Engineer: The target is a STAS domain protein from Planctomycetaceae: MPVAPQITNLDQATVVALGPDYKNITEEIVGSASNVLMTAAANEQPNLVLDFADIEFFGSSFIEVLFRVWKRLQQRGGRFALANVSTYCHEVLKTTHLDSIWPVCATVDDAARVLKTPV

The starting binder is a nanobody: QVQLVESGGGLVQAGDSLRLSCAASGRTFRYASMGWFRQALGKEREFVAVITLGGGDTYYTDSVKGRFTISRDNAKNTVYLQMNSLKPEDTAVYYCARADFSGASLLLNPNFYFYWGQGTQVTVSS

Backbone model:
Amino acid sequence: MPVAPQITNLDQATVVALGPDYKNITEEIVGSASNVLMTAAANEQPNLVLDFADIEFFGSSFIEVLFRVWKRLQQRGGRFALANVSTYCHEVLKTTHLDSIWPVCATVDDAARVLKTPV
Amino acid sequence: QVQLVESGGGLVQAGDSLRLSCAASGRTFRYASMGWFRQALGKEREFVAVITLGGGDTYYTDSVKGRFTISRDNAKNTVYLQMNSLKPEDTAVYYCARADFSGASLLLNPNFYFYWGQGTQVTVSS
Repeated sequence: MPVAPQITNLDQATVVALGPDYKNITEEIVGSASNVLMTAAANEQPNLVLDFADIEFFGSSFIEVLFRVWKRLQQRGGRFALANVSTYCHEVLKTTHLDSIWPVCATVDDAARVLKTPV
Repeated sequence: QVQLVESGGGLVQAGDSLRLSCAASGRTFRYASMGWFRQALGKEREFVAVITLGGGDTYYTDSVKGRFTISRDNAKNTVYLQMNSLKPEDTAVYYCARADFSGASLLLNPNFYFYWGQGTQVTVSS
């Protein structure tokens, strides 16, 4: 069965899981990932969780996509969180200091709970 | 489920050292940021220190920098607070807390810690 990207609506967040075809987010597919994420960022719910469960590798173009998603959410009063981030991907986020900007959570449920919590 | 149990509090003299321990059970400890907060009599609970999940970055409130060290032993599911050069103003109930995310600015805010220990009293006499 083909596994398309999934956009799921929780009470406090839109959840995006890109799926196994996005295991390595290369220049070939980064545009496709951007389209999915920007569609989700336009959802009625302004909070967004990106589920990294299937993501093992990404380059600087994807970081640019994540910044664009985050800015769109901010314009709508929404927040952005990451979930299920592998050790390798987390080290990339840490090296670029992005884990100080976006909460990096163990699970989607943890991320949704963080986004539900008033600042 | 998740339980946090502090130990190591007590009565000490100014200038002494004390080591607090927090034993964690339940969900996988290595994927948690662990913090210490304190509450002095008549004051609000305040941030002391945090060690983040993943790479284990540490952050401290200004009044304890250079004197306190937070660390973790993932094999023992334990977080520690080494408190050196204790002062009477360090007197408080110290609470261990767990957050299931990384993100330094939010980890200073107690509202983002969903699991708390019972607290252990530290009293520093002059």

Where does it sit?

Analyst: All structures and outcomes here are computed, and none is measured. Numbering runs sequentially along each chain, without an antibody scheme. In the binder's CDR3, S102 pairs backbone to backbone with target V104, while F101, F112 and F114 cover target P103, C105, R113, V114, T117 and V119. In CDR1, R27 forms a salt bridge with target D110. Each trial is compared with the parent sequence, the best design so far, and only improvements carry forward.

Engineer: The first trial makes F112L and F114L. F112 rests on target V114, T117 and V119, and F114 on target R113. Is predicted binding weaker or stronger?

Analyst: Neither, so the parent sequence stays. The pose shifts, with L112 keeping only target V119 and L114 reaching target R113 and T117. The rings appear replaceable by smaller hydrophobic groups.

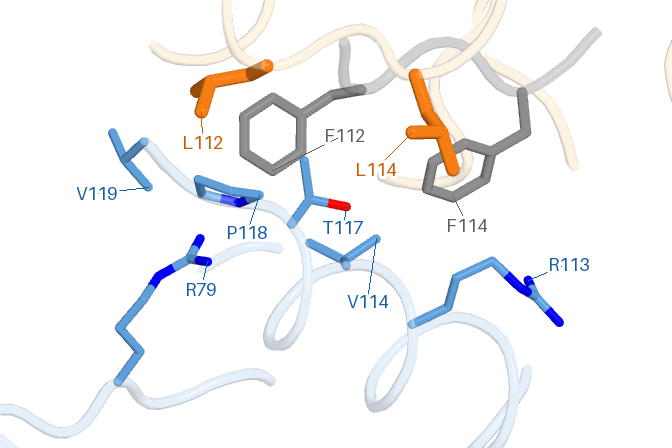
F112L and F114L near target R113, V114, T117 and V119, with old side chains gray, new ones orange and target residues blue. These views use one predicted model apiece and draw its polar contacts as dashes; the text goes by what most predictions agree on, which may be fewer bonds.

Engineer: Next come D57Q, at a CDR2 position without steady contact, and F114Q, replacing the ring against target R113. Do they undermine what the parent sequence does well?

Analyst: Yes, predicted binding falls, and the model finds no reliable placement for the binder. Losing a negative charge or a hydrophobic surface could be responsible.

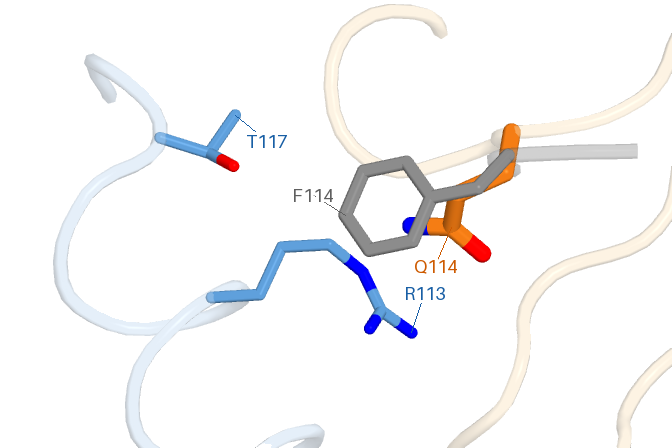
F114Q beside target R113 and T117.

Engineer: Should M34I with F114L be avoided? M34 in CDR1 has no lasting target contact, and F114 lies against target R113.

Analyst: Yes, predicted binding drops sharply and the pose becomes uncertain. F114L was tolerated earlier, so suspicion falls on M34I, which may disturb the nanobody's core.

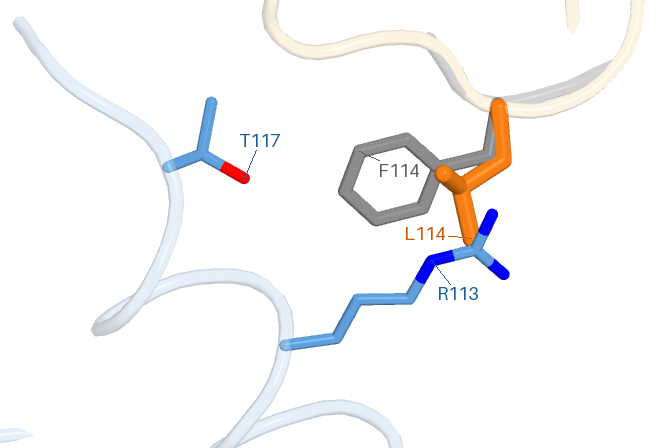
F114L near target R113 and T117, with the variant overlaid on the earlier pose.

Engineer: Is L53W with F112Y deleterious? L53 in CDR2 grazes target H90 and V104, and F112 covers target V114, T117 and V119.

Analyst: No, it is predicted to be advantageous, and both mutations enter the parent sequence. W53 lies against target V104 and C105. Y112 hydrogen-bonds to target R79 and the backbone of target T117 and P118. The larger ring probably fills spare room while the hydroxyl finds polar partners, though their shares can't be separated.

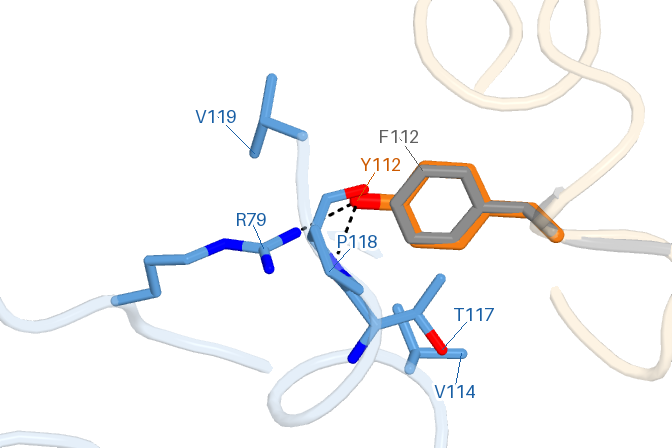
F112Y among target R79, V114, T117, P118 and V119.

Engineer: Will Y31H and F114I let the binder engage more strongly? Y31 in CDR1 now touches target A106, and F114 still meets target R113.

Analyst: Yes, more strongly in the prediction, and both carry forward. H31 keeps target A106, I114 settles against target T117, and W53 gains a hydrogen bond to the backbone of target V104. R27 gives up target D110 for R113. The smaller side chains may let the loops seat better.

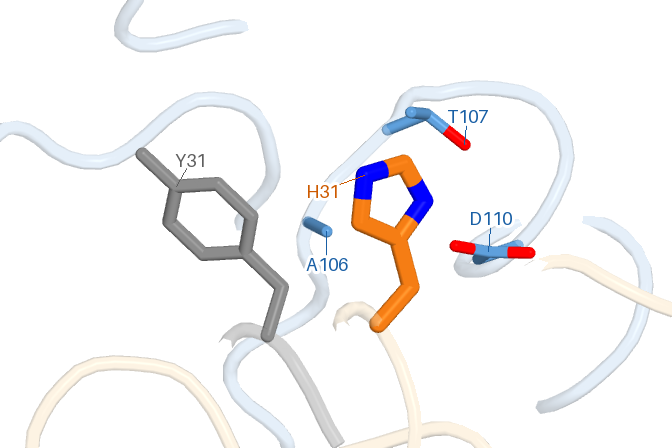
Y31H beside target A106, T107 and D110.

Engineer: Tell me what S105A and I114L do to affinity. S105 in CDR3 skims target S100, and I114 leans on target T117.

Analyst: They leave predicted affinity about unchanged and aren't kept. A105 still skims target S100, and L114 only brushes target R113 and T117. Neither the serine hydroxyl nor close packing at 114 seems essential.

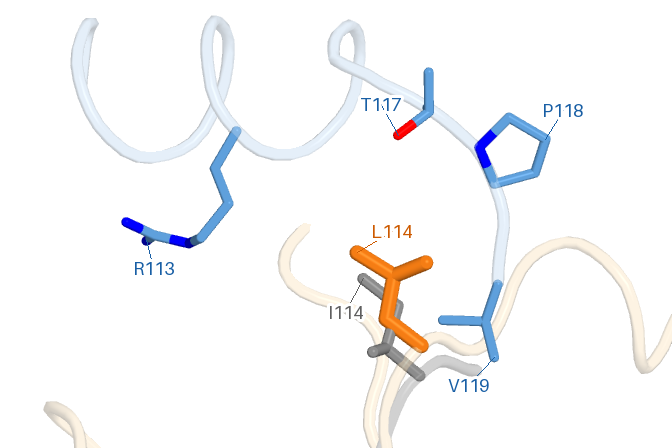
I114L near target R113 and T117.

Engineer: Weaker or stronger with D100E and I114Q? D100 in CDR3 forms a salt bridge with target R113 close to the like-charged target D110, and I114 touches target T117.

Analyst: Predicted weaker. Q114 still meets target T117, and R27 regains target D110, but E100 loses its salt bridge while remaining near that acid. The longer side chain may keep the repulsion without the attraction, although Q114 has now appeared in both a loss here and one earlier.

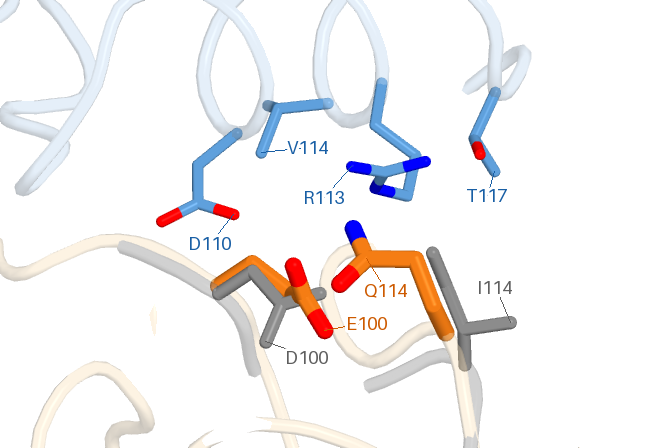
D100E and I114Q beside target D110, R113, V114 and T117.

Engineer: Do R27K and Y112F undermine the parent sequence? R27 lies against target R113 despite their shared charge, and Y112 currently rests on target V119.

Analyst: Yes, heavily, by the prediction. F112 spreads over target V114, T117, P118 and V119, but K27 merely grazes target D110. D100's salt bridge and W53's hydrogen bond vanish. Arginine's flat end group or tyrosine's hydroxyl may help hold the arrangement that allows those bonds.

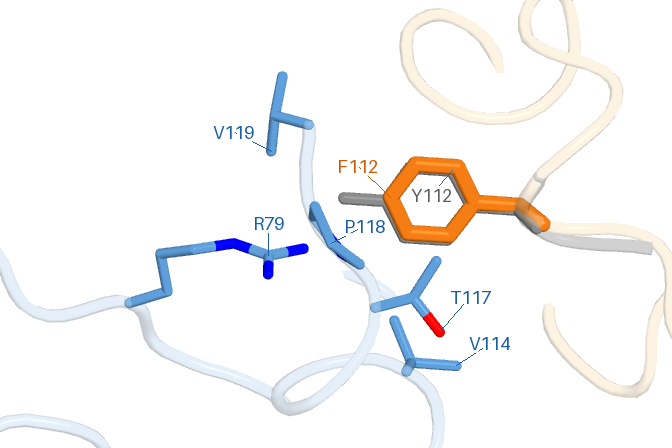
Y112F near target V114, T117, P118 and V119, with the old binder overlaid on the new pose.

Engineer: Should H31Y with I114Y be avoided? H31 contacts target A106, and I114 contacts target T117.

Analyst: Yes, predicted binding drops. Y31 keeps target A106, and Y114 hydrogen-bonds to target T117 and the backbone of target R113. However, L106 in CDR3 leaves target S100, and Y112 leaves target V119. The bulkier rings may displace their neighbors.

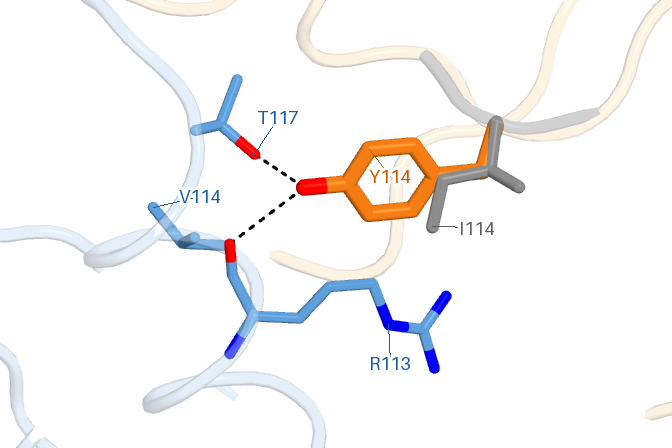
I114Y beside target R113, V114 and T117, with the old binder overlaid on the new pose.

Engineer: Are H31F, G54S and S105P deleterious? H31 touches target A106, while G54 in CDR2 and S105 lightly brush target H90 and S100, respectively.

Analyst: Yes, severely so in the model. F31 adds target T107, S54 hydrogen-bonds to target H90, and P105 presses on target S100, but W53 loses its packing against target V104. That loss, or proline constraining CDR3, could outweigh the gains.

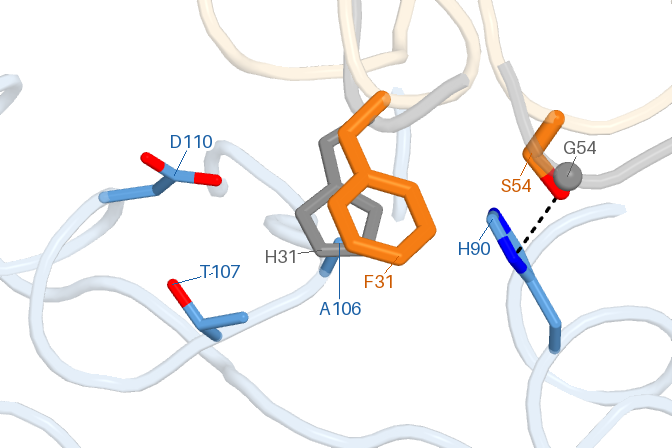
H31F and G54S near target H90, A106 and T107.

Engineer: Will D57E and D100T give stronger engagement? D57 now forms a salt bridge with target K94, as D100 does with target R113.

Analyst: No, the expected binding is much weaker, with no dependable pose. Threonine removes one charge and glutamate moves the other outward, so both salt bridges may be compromised.

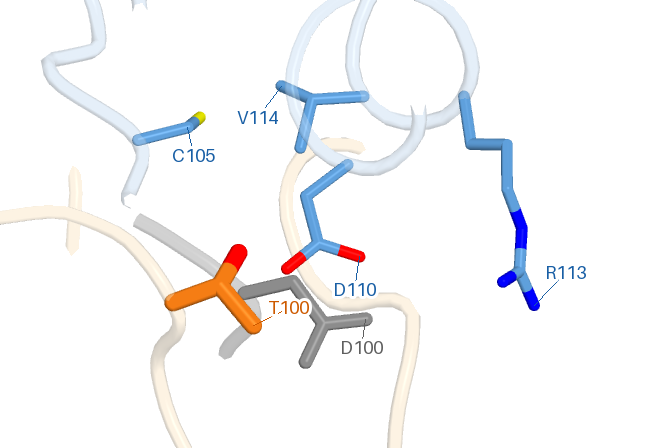
D100T near target D110, R113 and V114.

Engineer: What do R27L, G103R and I114V do to affinity? R27 meets target R113, G103 in CDR3 grazes target D99, and I114 meets target T117.

Analyst: They lower predicted affinity greatly. The binder can't be placed with confidence, so contacts offer no explanation and no single mutation can be blamed.

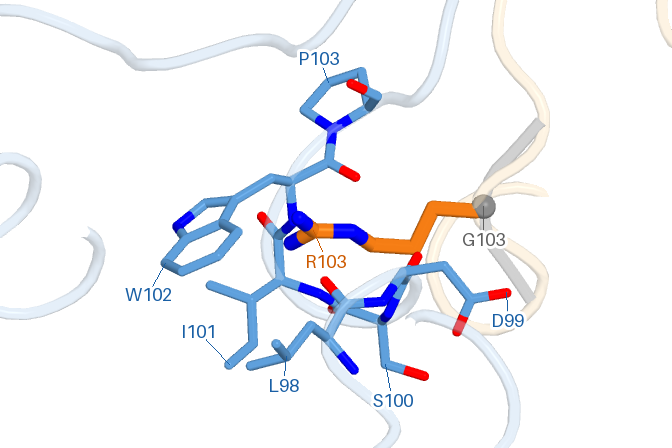
G103R near target D99 and S100, with the variant overlaid on the earlier pose.

Engineer: Weaker or stronger with G54R and S102F? G54 skims target H90, and S102 makes the backbone pairing with target V104.

Analyst: Weaker, the model predicts. R54 hydrogen-bonds to target H90 and the backbone of target V85 and S86. F102 keeps the pairing and contacts target H90, K94, D99 and V104. The added contacts don't explain the loss, though a ring may crowd this largely polar spot.

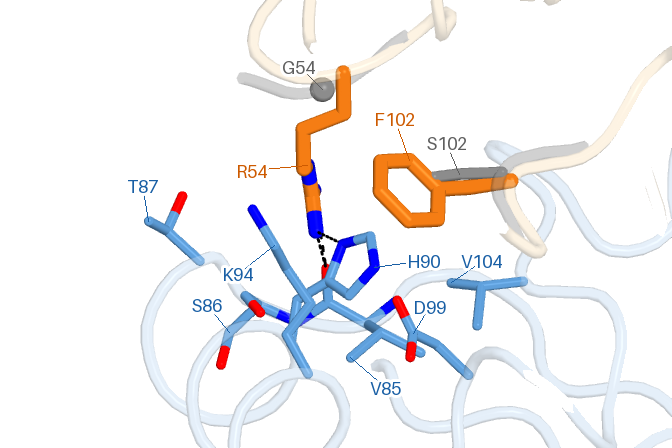
S102F and G54R among target V85, S86, H90, K94, D99 and V104.

Engineer: Does G54R with G103S undermine the parent sequence? The glycines only brush target H90 and D99, respectively.

Analyst: No, predicted binding keeps pace, and the parent sequence stands. R54 hydrogen-bonds to target V85, S86 and T87, and S103 to the backbone of target D99 and S100, while L106 leaves target S100. The new bonds may just repay the cost of shedding water. G54R being tolerated here points toward S102F in the previous loss.

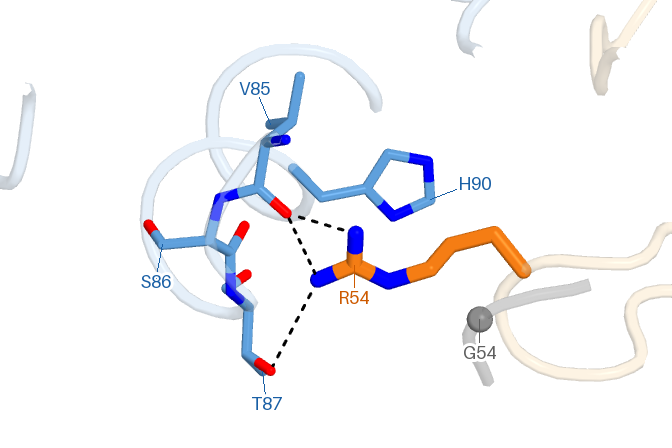
G54R beside target V85, S86, T87 and H90.

Engineer: Should R30S, F101I and S105G be avoided? R30 in CDR1 has no steady contact, F101 sits on target P103 and V114, and S105 grazes target S100.

Analyst: No, they boost predicted binding and all join the parent sequence. Their own contacts hardly change. Elsewhere, W53 reaches target H90, S102 hydrogen-bonds to it, and N111 in CDR3 meets target V119, while I114 leaves target T117. Less bulk may help the binder settle, but no mutation is isolated.

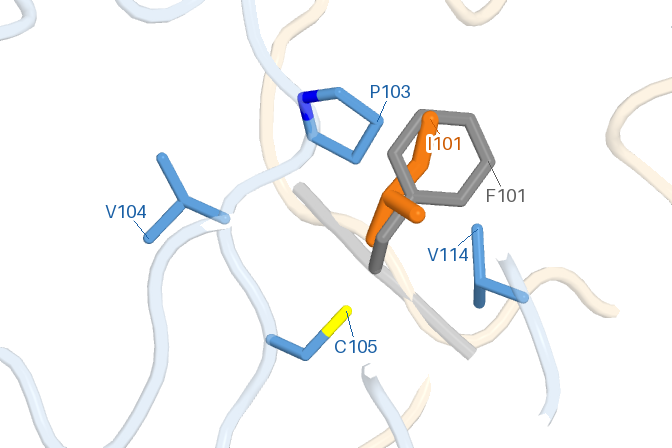
F101I near target P103 and V114.

Engineer: Are R27Q, W53L and G105H deleterious? R27 lies against target R113, and G105 skims target S100. W53 spans target H90, V104, C105 and A106 and hydrogen-bonds to the V104 backbone.

Analyst: Yes, the predicted loss is large. H105 gains a hydrogen bond to target S100, but Q27 has no steady partner and L53 scarcely reaches target V104. Leucine offers neither tryptophan's breadth nor its NH donor, which probably contributes.

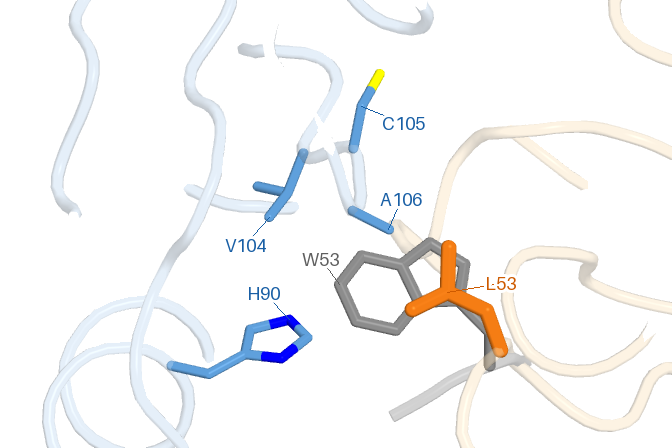
W53L beside target H90, V104, C105 and A106.

Engineer: Will S102W and L106Y engage the target more strongly? S102 bonds to target H90 and V104, and L106 rests on target S100 and P103.

Analyst: No, far less strongly in the prediction. W102 keeps the backbone pairing and contacts target H90, K94 and D99, while Y106 spreads along target S100 through P103. Yet the hydrogen bond to target H90 goes, as does W53's to target V104. The large rings may wedge the binder out of position.

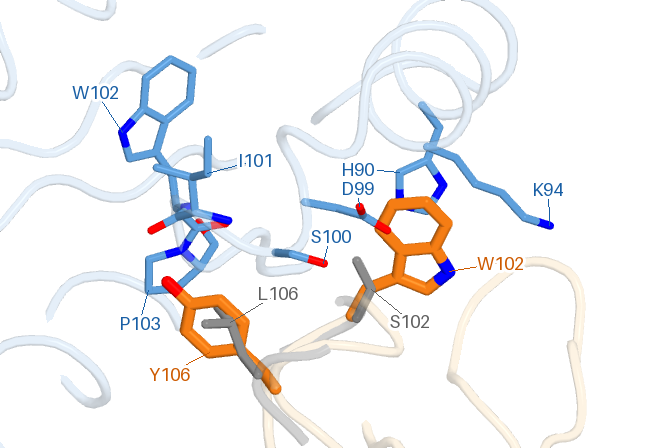
L106Y and S102W near target H90, K94, D99, S100, I101, W102 and P103.

Engineer: Tell me what H31F, D100N and S102A do to affinity. H31 touches target A106, D100 bridges to target R113, and S102 bonds to target H90 and V104.

Analyst: They lower predicted affinity sharply. F31 keeps target A106 and A102 keeps the backbone pairing, but the salt bridge and the bond to target H90 disappear, along with W53's hydrogen bond. The replacements are similar in size, so the missing charge and hydroxyl are plausible causes.

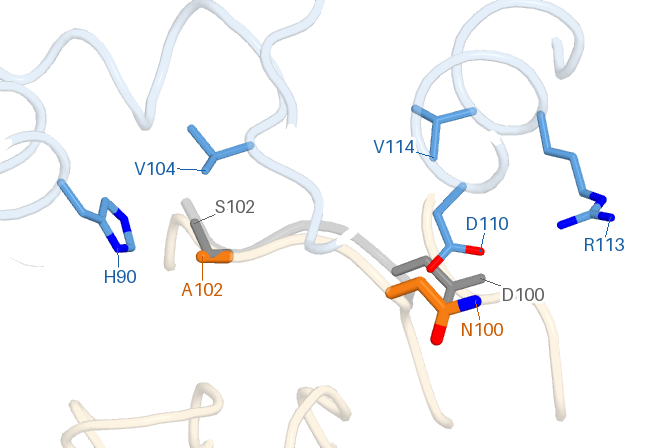
D100N and S102A near target H90, V104, D110 and R113.

Engineer: Which design comes out best overall?

Analyst: The one carrying R30S, Y31H, L53W, F101I, S105G, F112Y and F114I. It is predicted to bind far better than the start, with a confidently modelled interface.

Its sequence is: QVQLVESGGGLVQAGDSLRLSCAASGRTFSHASMGWFRQALGKEREFVAVITWGGGDTYYTDSVKGRFTISRDNAKNTVYLQMNSLKPEDTAVYYCARADISGAGLLLNPNYYIYWGQGTQVTVSS

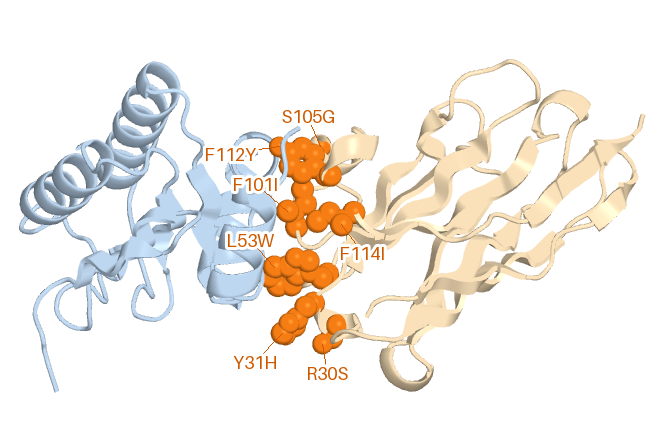
The final complex, with the target pale blue, the binder pale orange and side chains that differ from the start as orange spheres.

Engineer: What does this target want from a binder?

Analyst: The predictions favor tryptophan at binder position 53, covering target H90 and V104 through A106, and a small hydroxyl at 102 that bonds to target H90 while its backbone pairs with target V104. They favor aspartates at 57 and 100, facing target K94 and R113, and arginine at 27 despite the like charge on target R113. Histidine suits binder position 31, aliphatic side chains suit 101, 106 and 114, tyrosine suits 112 near target V119, and 105 does best small.

They disfavor large rings at 102, replacing either aspartate or R27, glutamine at 114, and probably disturbing M34. Since the mutations came in groups, each preference is an inference. Extra contacts often accompany weaker predicted binding, especially when W53's grip or the salt bridge to target R113 is lost.